Shaping a nanobody against a SPOR domain

A tryptophan on one of the target's helices sits at the heart of this site, with leucines, a phenylalanine and charged side chains around it. The target is a SPOR domain-containing protein, and the binder is a nanobody.

Target sequence: MPAATKVAAENTKTKPAAKNAKTKLADADEPKSKGKKKKNPKATYAIQVGAFKDKSLASDWVKKMQSRFGEHLTDSTTQIAKNDNGWYRTRFATLTKEQAAAACKSISAKHLDCMVIKPEA

Starting nanobody: QVQLQESGGGLVQAGGSLRLSCAASGRTSSIYSVGWFRQAPGKEREFVATILIILDFTYYTDSVKGRFTISRDNAKNTVYLQMNSLKPDDTAVYYCAATLRRSTAFTILGAYQYWGQGTQVTVSS

Modelled complex:
């Protein structure tokens, strides 16, 4: 699978959560640092949720899909790419096989097209 | 097995408003999307707006975005096109169209199986 583009790798910051970095002290304070997401080496799958003649239509569709199916797409990366026939394919990449299957199952249950895209061999 | 009837066209001065209606009958529960198209004299029929029923997803051609709004009334099986800030260039016969097929080709005439008879909109200066 081509590598997904992720901007969530934030390991070089040194803030605390820091926010405010107090050590534990009394009781339960601080859960911690949060907000960083681990990279998942198995997140090599995508789903394709449509193809459109207009790029702006593809973009609006992606926003609608994120709004309605966000629980499946939270950590995905969006790809809109023009194919050889001039159509813009809309995909959500950076999913595990299980996440992609679950997303397409949910989307297809709403009578919308969805196809799991396997990583390249 | 779906019949569509447009209404609400007419003559209006530039800057005015009209609301078109597309009433559907027949197998209306099976409609996947409804679109509005228009044809000015001497021109090809062109896409104006669409609504995908199951998602309430809407999309508009650039020249009408911000001025036209497509909406639906589930109880009346009717889709509306509210047209505001009308310009002489909006003069055309307006057609509603529907498809029962699952498709993302919302802006393409051939994606739509059923068509209304058209309603004339004339915008004068």
């Amino acid at each position: 699978m081509p590598a997904a583009t992720k901007v969530a790798a934030e390991n070089t910051k040194t803030k605390p959560a820091a926010k405010n970095a107090k050590t534990k002290l009394a009781d339960a304070d601080e859960p911690k640092s949060k907000g960083k997401k681990k990279k998942n080496p198995k997140a090599t799958y995508a789903i394709q949720v449509g193809a459109f003649k207009d790029k702006s239509l593809a973009s609006d569709w992606v926003k609608k899909m994120q709004s309605r199916f966000g629980e499946h797409l939270t950590d995905s990366t969006t790809q809109i790419a023009k194919n050889d026939n001039g159509w813009y394919r809309t995909r959500f990449a950076t999913l595990t096989k299980e996440q992609a299957a679950a997303a397409c199952k949910s989307i297809s249950a709403k009578h919308l097209d969805c196809m799991v895209i396997k990583p390249e061999a | 097995q779906v019949q569509l009837q447009e209404s609400g066209g007419g003559l209006v001065q530039a800057g005015g408003s009209l609301r078109l209606s597309c009433a559907a009958s027949g197998r209306t529960s099976s409609i996947y999307s409804v679109g509005w198209f228009r044809q000015a004299p001497g021109k090809e029929r062109e896409f104006v707006a669409t609504i995908l029923i199951i998602l309430d997803f809407t999309y508009y051609t650039d020249s009408v975005k911000g001025r036209f709004t497509i909406s639906r009334d589930n109880a009346k099986n009717t889709v509306y096109l509210q047209m505001n800030s009308l310009k002489p260039d909006d003069t055309a016969v307006y057609y509603c169209a529907a498809t029962l097929r699952r498709s993302t080709a919302f802006t393409i005439l051939g994606a739509y199986q059923y068509w209304g008879q058209g309603t004339q909109v004339t915008v004068s200066s």

Structures and outcomes here are computed, with each effect judged by comparing predicted interfaces, and nothing is measured. Numbering is sequential along each chain, with no antibody scheme.

Initially, the binder's Leu52, Leu55 and Phe57 in CDR2 and Phe106 in CDR3 surround the target's Trp61. The binder's Tyr59 hydrogen-bonds to target Ser56, and its Arg102 forms a salt bridge with target Asp113. Each step makes swaps in the best binder so far, called the parent.

L55S/F57I/Y59F/I108D is predicted to impair binding. The binder shifts, its small Ser55 gives up target Trp61 and a backbone hydrogen bond to Lys64, and its Phe59 lacks the hydroxyl that reached target Ser56. The Arg102 salt bridge also goes, and new contacts elsewhere apparently cannot compensate.

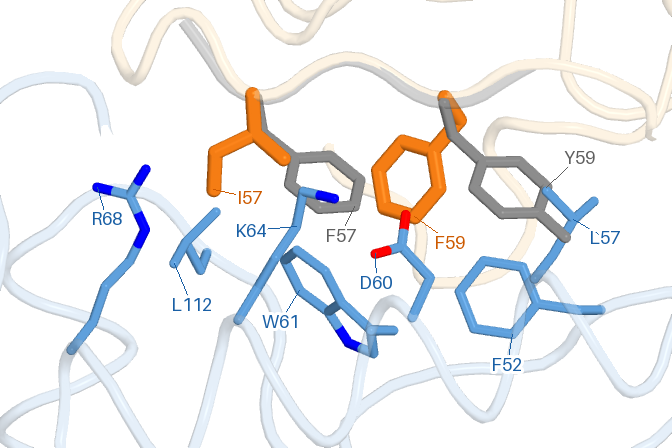
Y59F and F57I near target Trp61 and Lys64, with the old binder overlaid on the new pose, old side chains gray, new ones orange and target residues blue. Dashes in these pictures mark polar contacts in a single prediction; the description keeps to bonds found in a majority of the models.

With R102Y/T104K, predicted affinity falls sharply. In CDR3, neutral Tyr102 touches target Leu112 but loses the bonds to His111 and Asp113. The binder's Lys104 finds no lasting partner, whereas threonine met target Phe52 and the Ala51 backbone. Either loss could be responsible.

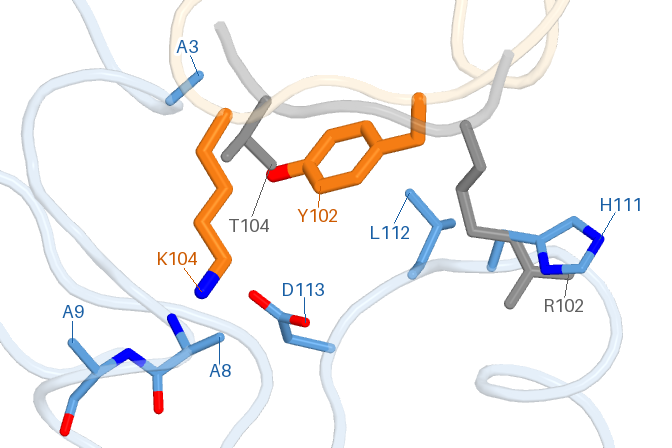
R102Y and T104K near target His111, Leu112 and Asp113, with the old binder overlaid on the new pose.

L52R/L55M makes predicted binding much weaker, and the binder cannot be placed reliably. Both CDR2 leucines lay against target Trp61, so a charge and a more flexible chain may suit that greasy surface poorly.

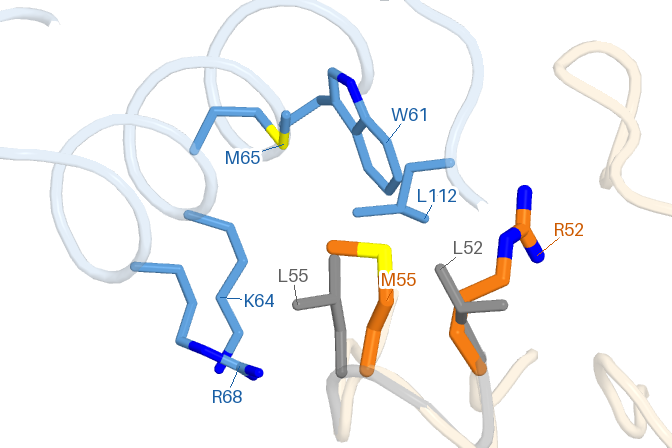
L52R and L55M near target Trp61 and Leu112, overlaid on the parent's pose.

L52F/D56V/Y59V/F106Y is predicted to weaken binding greatly. The pose is too uncertain to read new contacts. The swaps enlarge two binder side chains beside target Trp61 and remove the hydroxyl that bonded Ser56, making crowding and a lost hydrogen bond plausible causes.

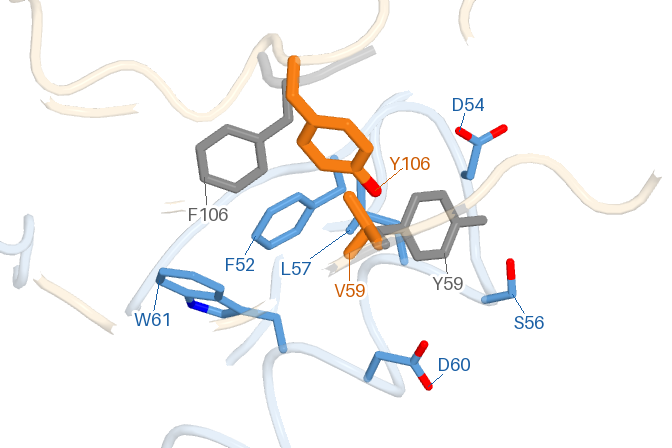
Y59V and F106Y near target Phe52, Ser56 and Trp61, overlaid on the parent's pose.

L52V/L55I is predicted to improve binding, and becomes the parent. The binder's Val52 only grazes target Trp61, while Ile55 keeps leucine's contacts. As the pose shifts, binder Tyr32 in CDR1 reaches target Leu112, and binder Ile54 reaches target Lys110. These branched, nonpolar replacements may let the loops settle more snugly.

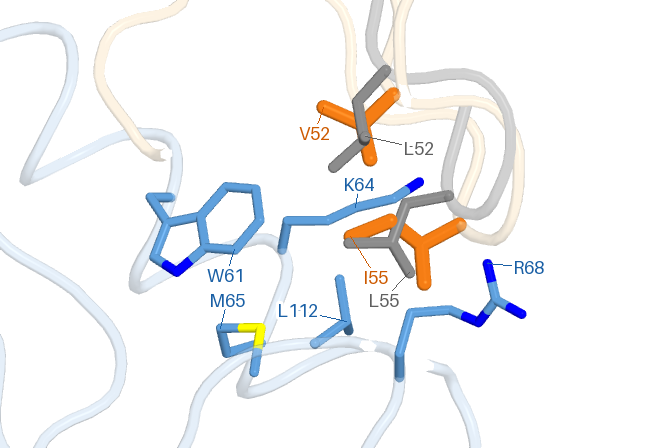
L52V and L55I beside target Trp61, Lys64 and Leu112.

After F57Y/Y59R, predicted binding is far weaker. The binder's Tyr57 keeps phenylalanine's neighbors, and Arg59 adds salt bridges to target Asp54 and Asp60 while still bonding Ser56. The contacts do not explain the drop, though stripping water from the new polar groups could cost more than they return.

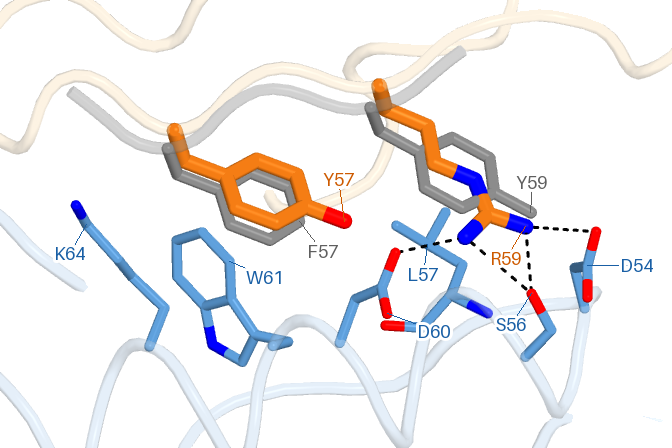
F57Y and Y59R among target Asp54, Ser56, Asp60 and Trp61.

Predicted affinity rises with I54V/I108L, and both swaps carry forward. In a shifted pose, the smaller Val54 in CDR2 meets target Leu112 as well as Lys110. Binder position 108 has no persistent contact before or after, so valine's fit is the likelier explanation, though it is not tested alone.

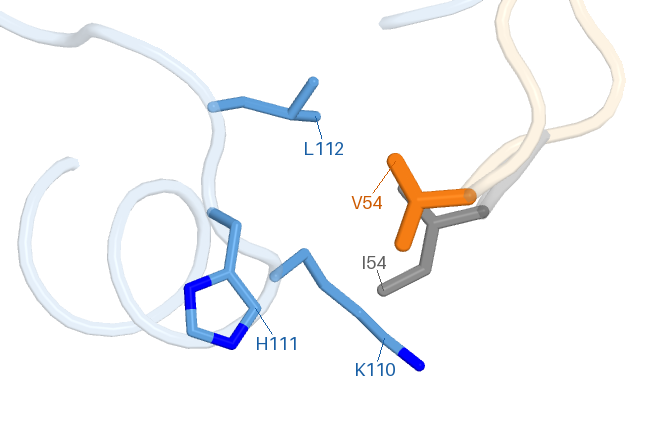
I54V beside target Lys110 and Leu112.

A105R/Q113D leaves predicted binding essentially unchanged, so the parent stays. In CDR3, Arg105 comes to rest on target Trp87, while the binder's position 113 remains out of contact. Reaching a further aromatic residue brings no evident net gain.

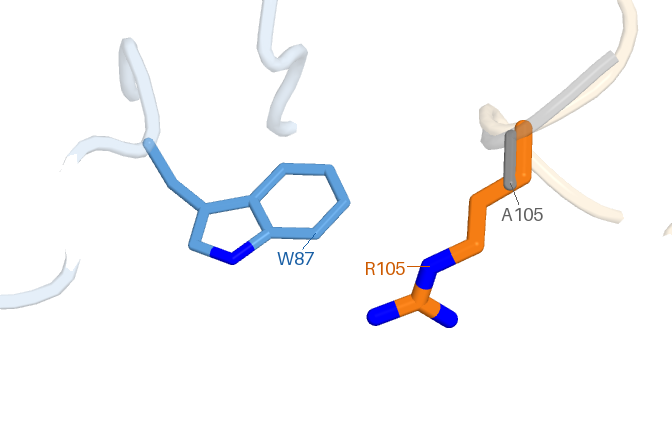
A105R beside target Trp87.

F57D/Y59R is predicted to impair binding severely, and no dependable pose emerges. The binder's Phe57 covered target Leu57, Asp60, Trp61 and Lys64. Aspartate removes that broad ring and would put negative charge near Asp60, a likely penalty on top of any from Arg59.

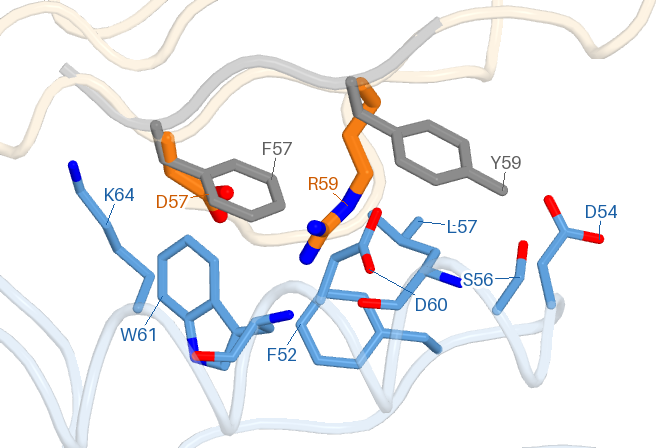
F57D and Y59R near target Leu57, Asp60 and Trp61, overlaid on the parent's pose.

For Y32K/V54I/R102S/T107H, predicted affinity falls. The binder's Lys32 trades target Leu112 for His111, and its Ser102 bonds to the His111 backbone but loses the Asp113 salt bridge. Binder Ile54 gains a backbone bond to target Arg68, and His107 reaches target Phe52 and Leu57, yet the losses seem to dominate.

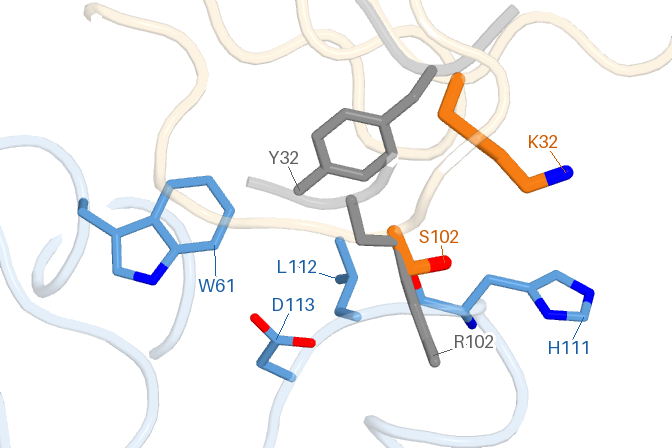
R102S and Y32K near target His111, Leu112 and Asp113.

L100T/F106L/G110D/A111G is predicted to strengthen binding, making it the new parent. Of these CDR3 positions, only 106 contacts the target, and leucine there keeps Leu57 while releasing Phe52 and Trp61. The binder shifts, its Val52 closes on Trp61, and its Thr107 hydrogen-bonds to target Asp54. A reshaped loop may be the cause, but no single swap can take credit.

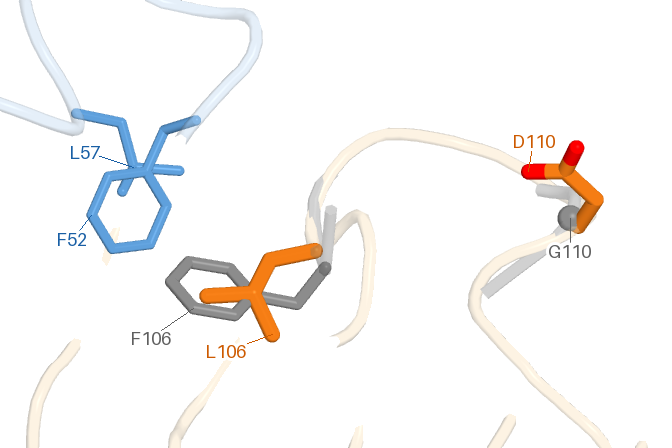
F106L and G110D with target Phe52 and Leu57, the old binder overlaid on the new pose.

Y32F/Y59R/R102Y/A105G gives much weaker predicted binding. The binder's Phe32 still meets target Leu112, and its Arg59 again pairs with Asp54 and Asp60. However, binder Tyr102 cannot form the Asp113 salt bridge, Leu106 leaves target Leu57, and Thr107 releases target Asp54. Arginine may be competing with threonine for that aspartate.

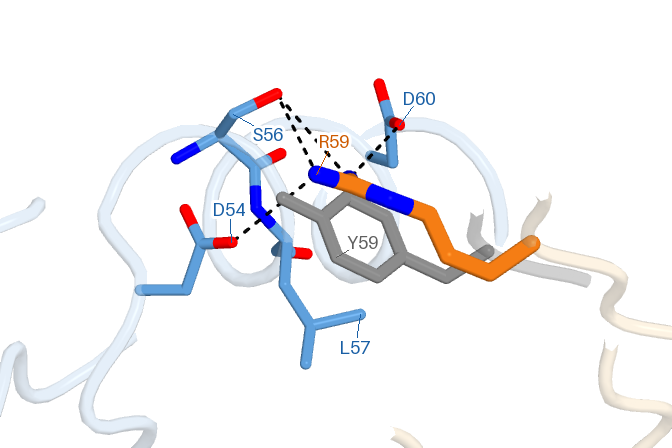
Y59R among target Asp54, Ser56 and Asp60.

With I55Q/R102K, predicted affinity falls steeply and the binder's placement becomes uncertain. Glutamine brings a polar amide to the binder position between target Trp61 and Leu112. Lysine keeps the charge that faced target Asp113 but lacks arginine's reach and flat bonding group, so either swap could hurt.

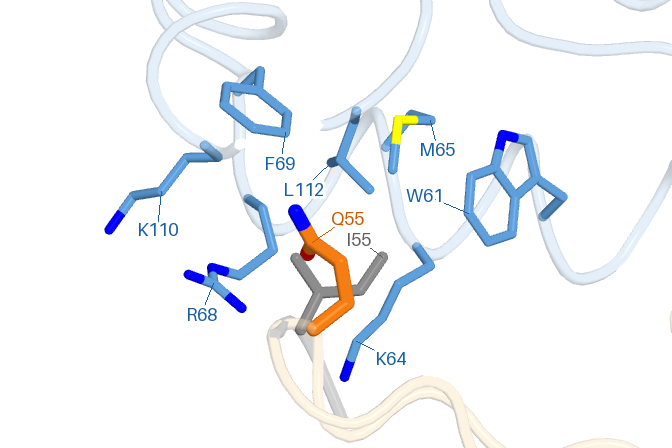
I55Q near target Trp61, Lys64, Arg68 and Leu112, overlaid on the parent's pose.

Y32A/F57Y is predicted to weaken binding substantially. The binder's Ala32 no longer reaches target Leu112. Its Tyr57 keeps the ring contacts and gains a hydrogen bond to target Asp60, while target Asp54 switches from binder Thr107 to Tyr59. The added polar bonds apparently fail to repay the lost contacts.

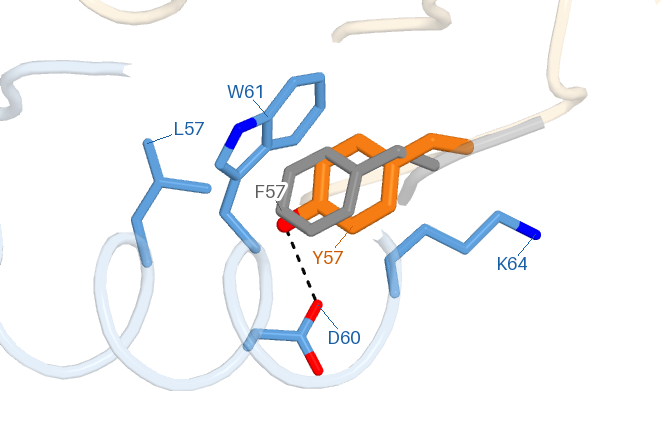
F57Y beside target Leu57, Asp60, Trp61 and Lys64.

Predicted binding is far weaker with F57D/Y59L, which yields no trustworthy pose. Both CDR2 rings that lay along the target helix are gone, as is the hydroxyl for target Ser56. Aspartate at 57 fares badly with either partner tried at 59, suggesting a poor fit there.

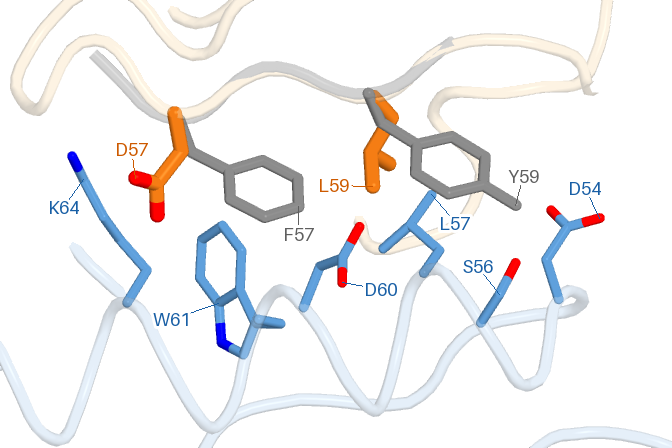
F57D and Y59L near target Ser56, Asp60 and Trp61, overlaid on the parent's pose.

F57R/Y59L/R102S/L106F is predicted to impair binding heavily, again leaving the pose unresolved. The binder regains its original Phe106 but loses both CDR2 rings and the charge facing target Asp113. Positive charge at binder position 57 looks no more promising than negative, though the other swaps blur the comparison.

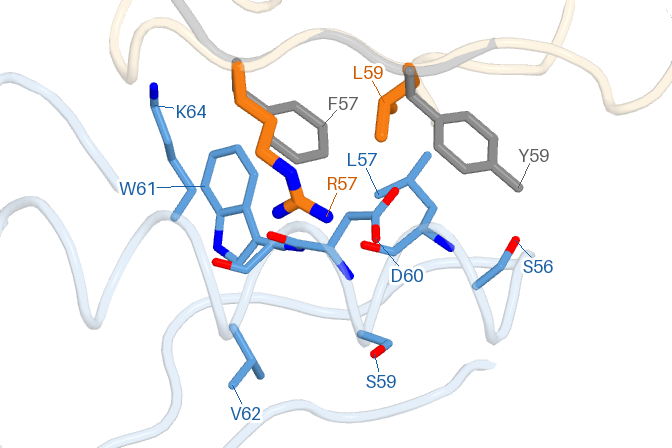
F57R and Y59L near target Ser56, Leu57 and Trp61, overlaid on the parent's pose.

The best design overall carries L52V/I54V/L55I/L100T/F106L/I108L/G110D/A111G. Its predicted binding is far stronger than the starting nanobody's, and its interface is modelled with confidence.

Final nanobody: QVQLQESGGGLVQAGGSLRLSCAASGRTSSIYSVGWFRQAPGKEREFVATIVIVIDFTYYTDSVKGRFTISRDNAKNTVYLQMNSLKPDDTAVYYCAATTRRSTALTLLDGYQYWGQGTQVTVSS

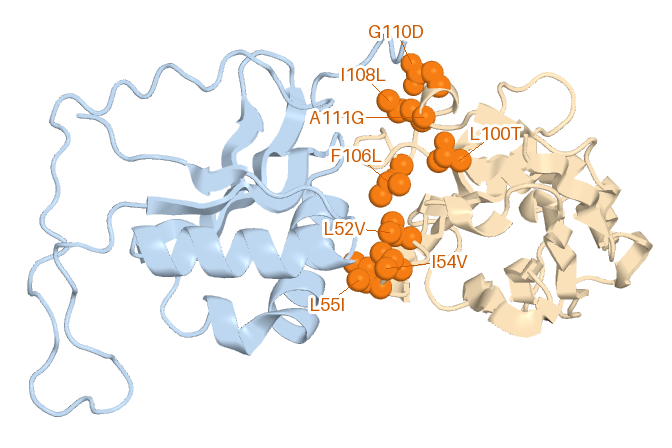
The final complex, with the target pale blue, the binder pale orange and side chains that differ from the start as orange spheres.

The predictions favor a nonpolar cover over the target's Trp61, Leu57 and Leu112. On the binder, that means compact, branched side chains at 52, 54 and 55, phenylalanine at 57, leucine at 106 and tyrosine at 32. The backbone of binder Ile55 also bonds to target Lys64 and Arg68.

Around that core, they favor specific polar partners from the binder: Tyr59 for target Ser56, Thr107 for target Asp54, and Arg102 with Ser103 for target Asp113. Every variant replacing the binder's Phe57, Tyr59 or Arg102 has weaker predicted binding, although swaps always come in groups, so each preference is an inference. The predictions argue against bulk or charge at binder position 52, polar side chains at 55 and 57, and giving up a well-placed ring to gain salt bridges.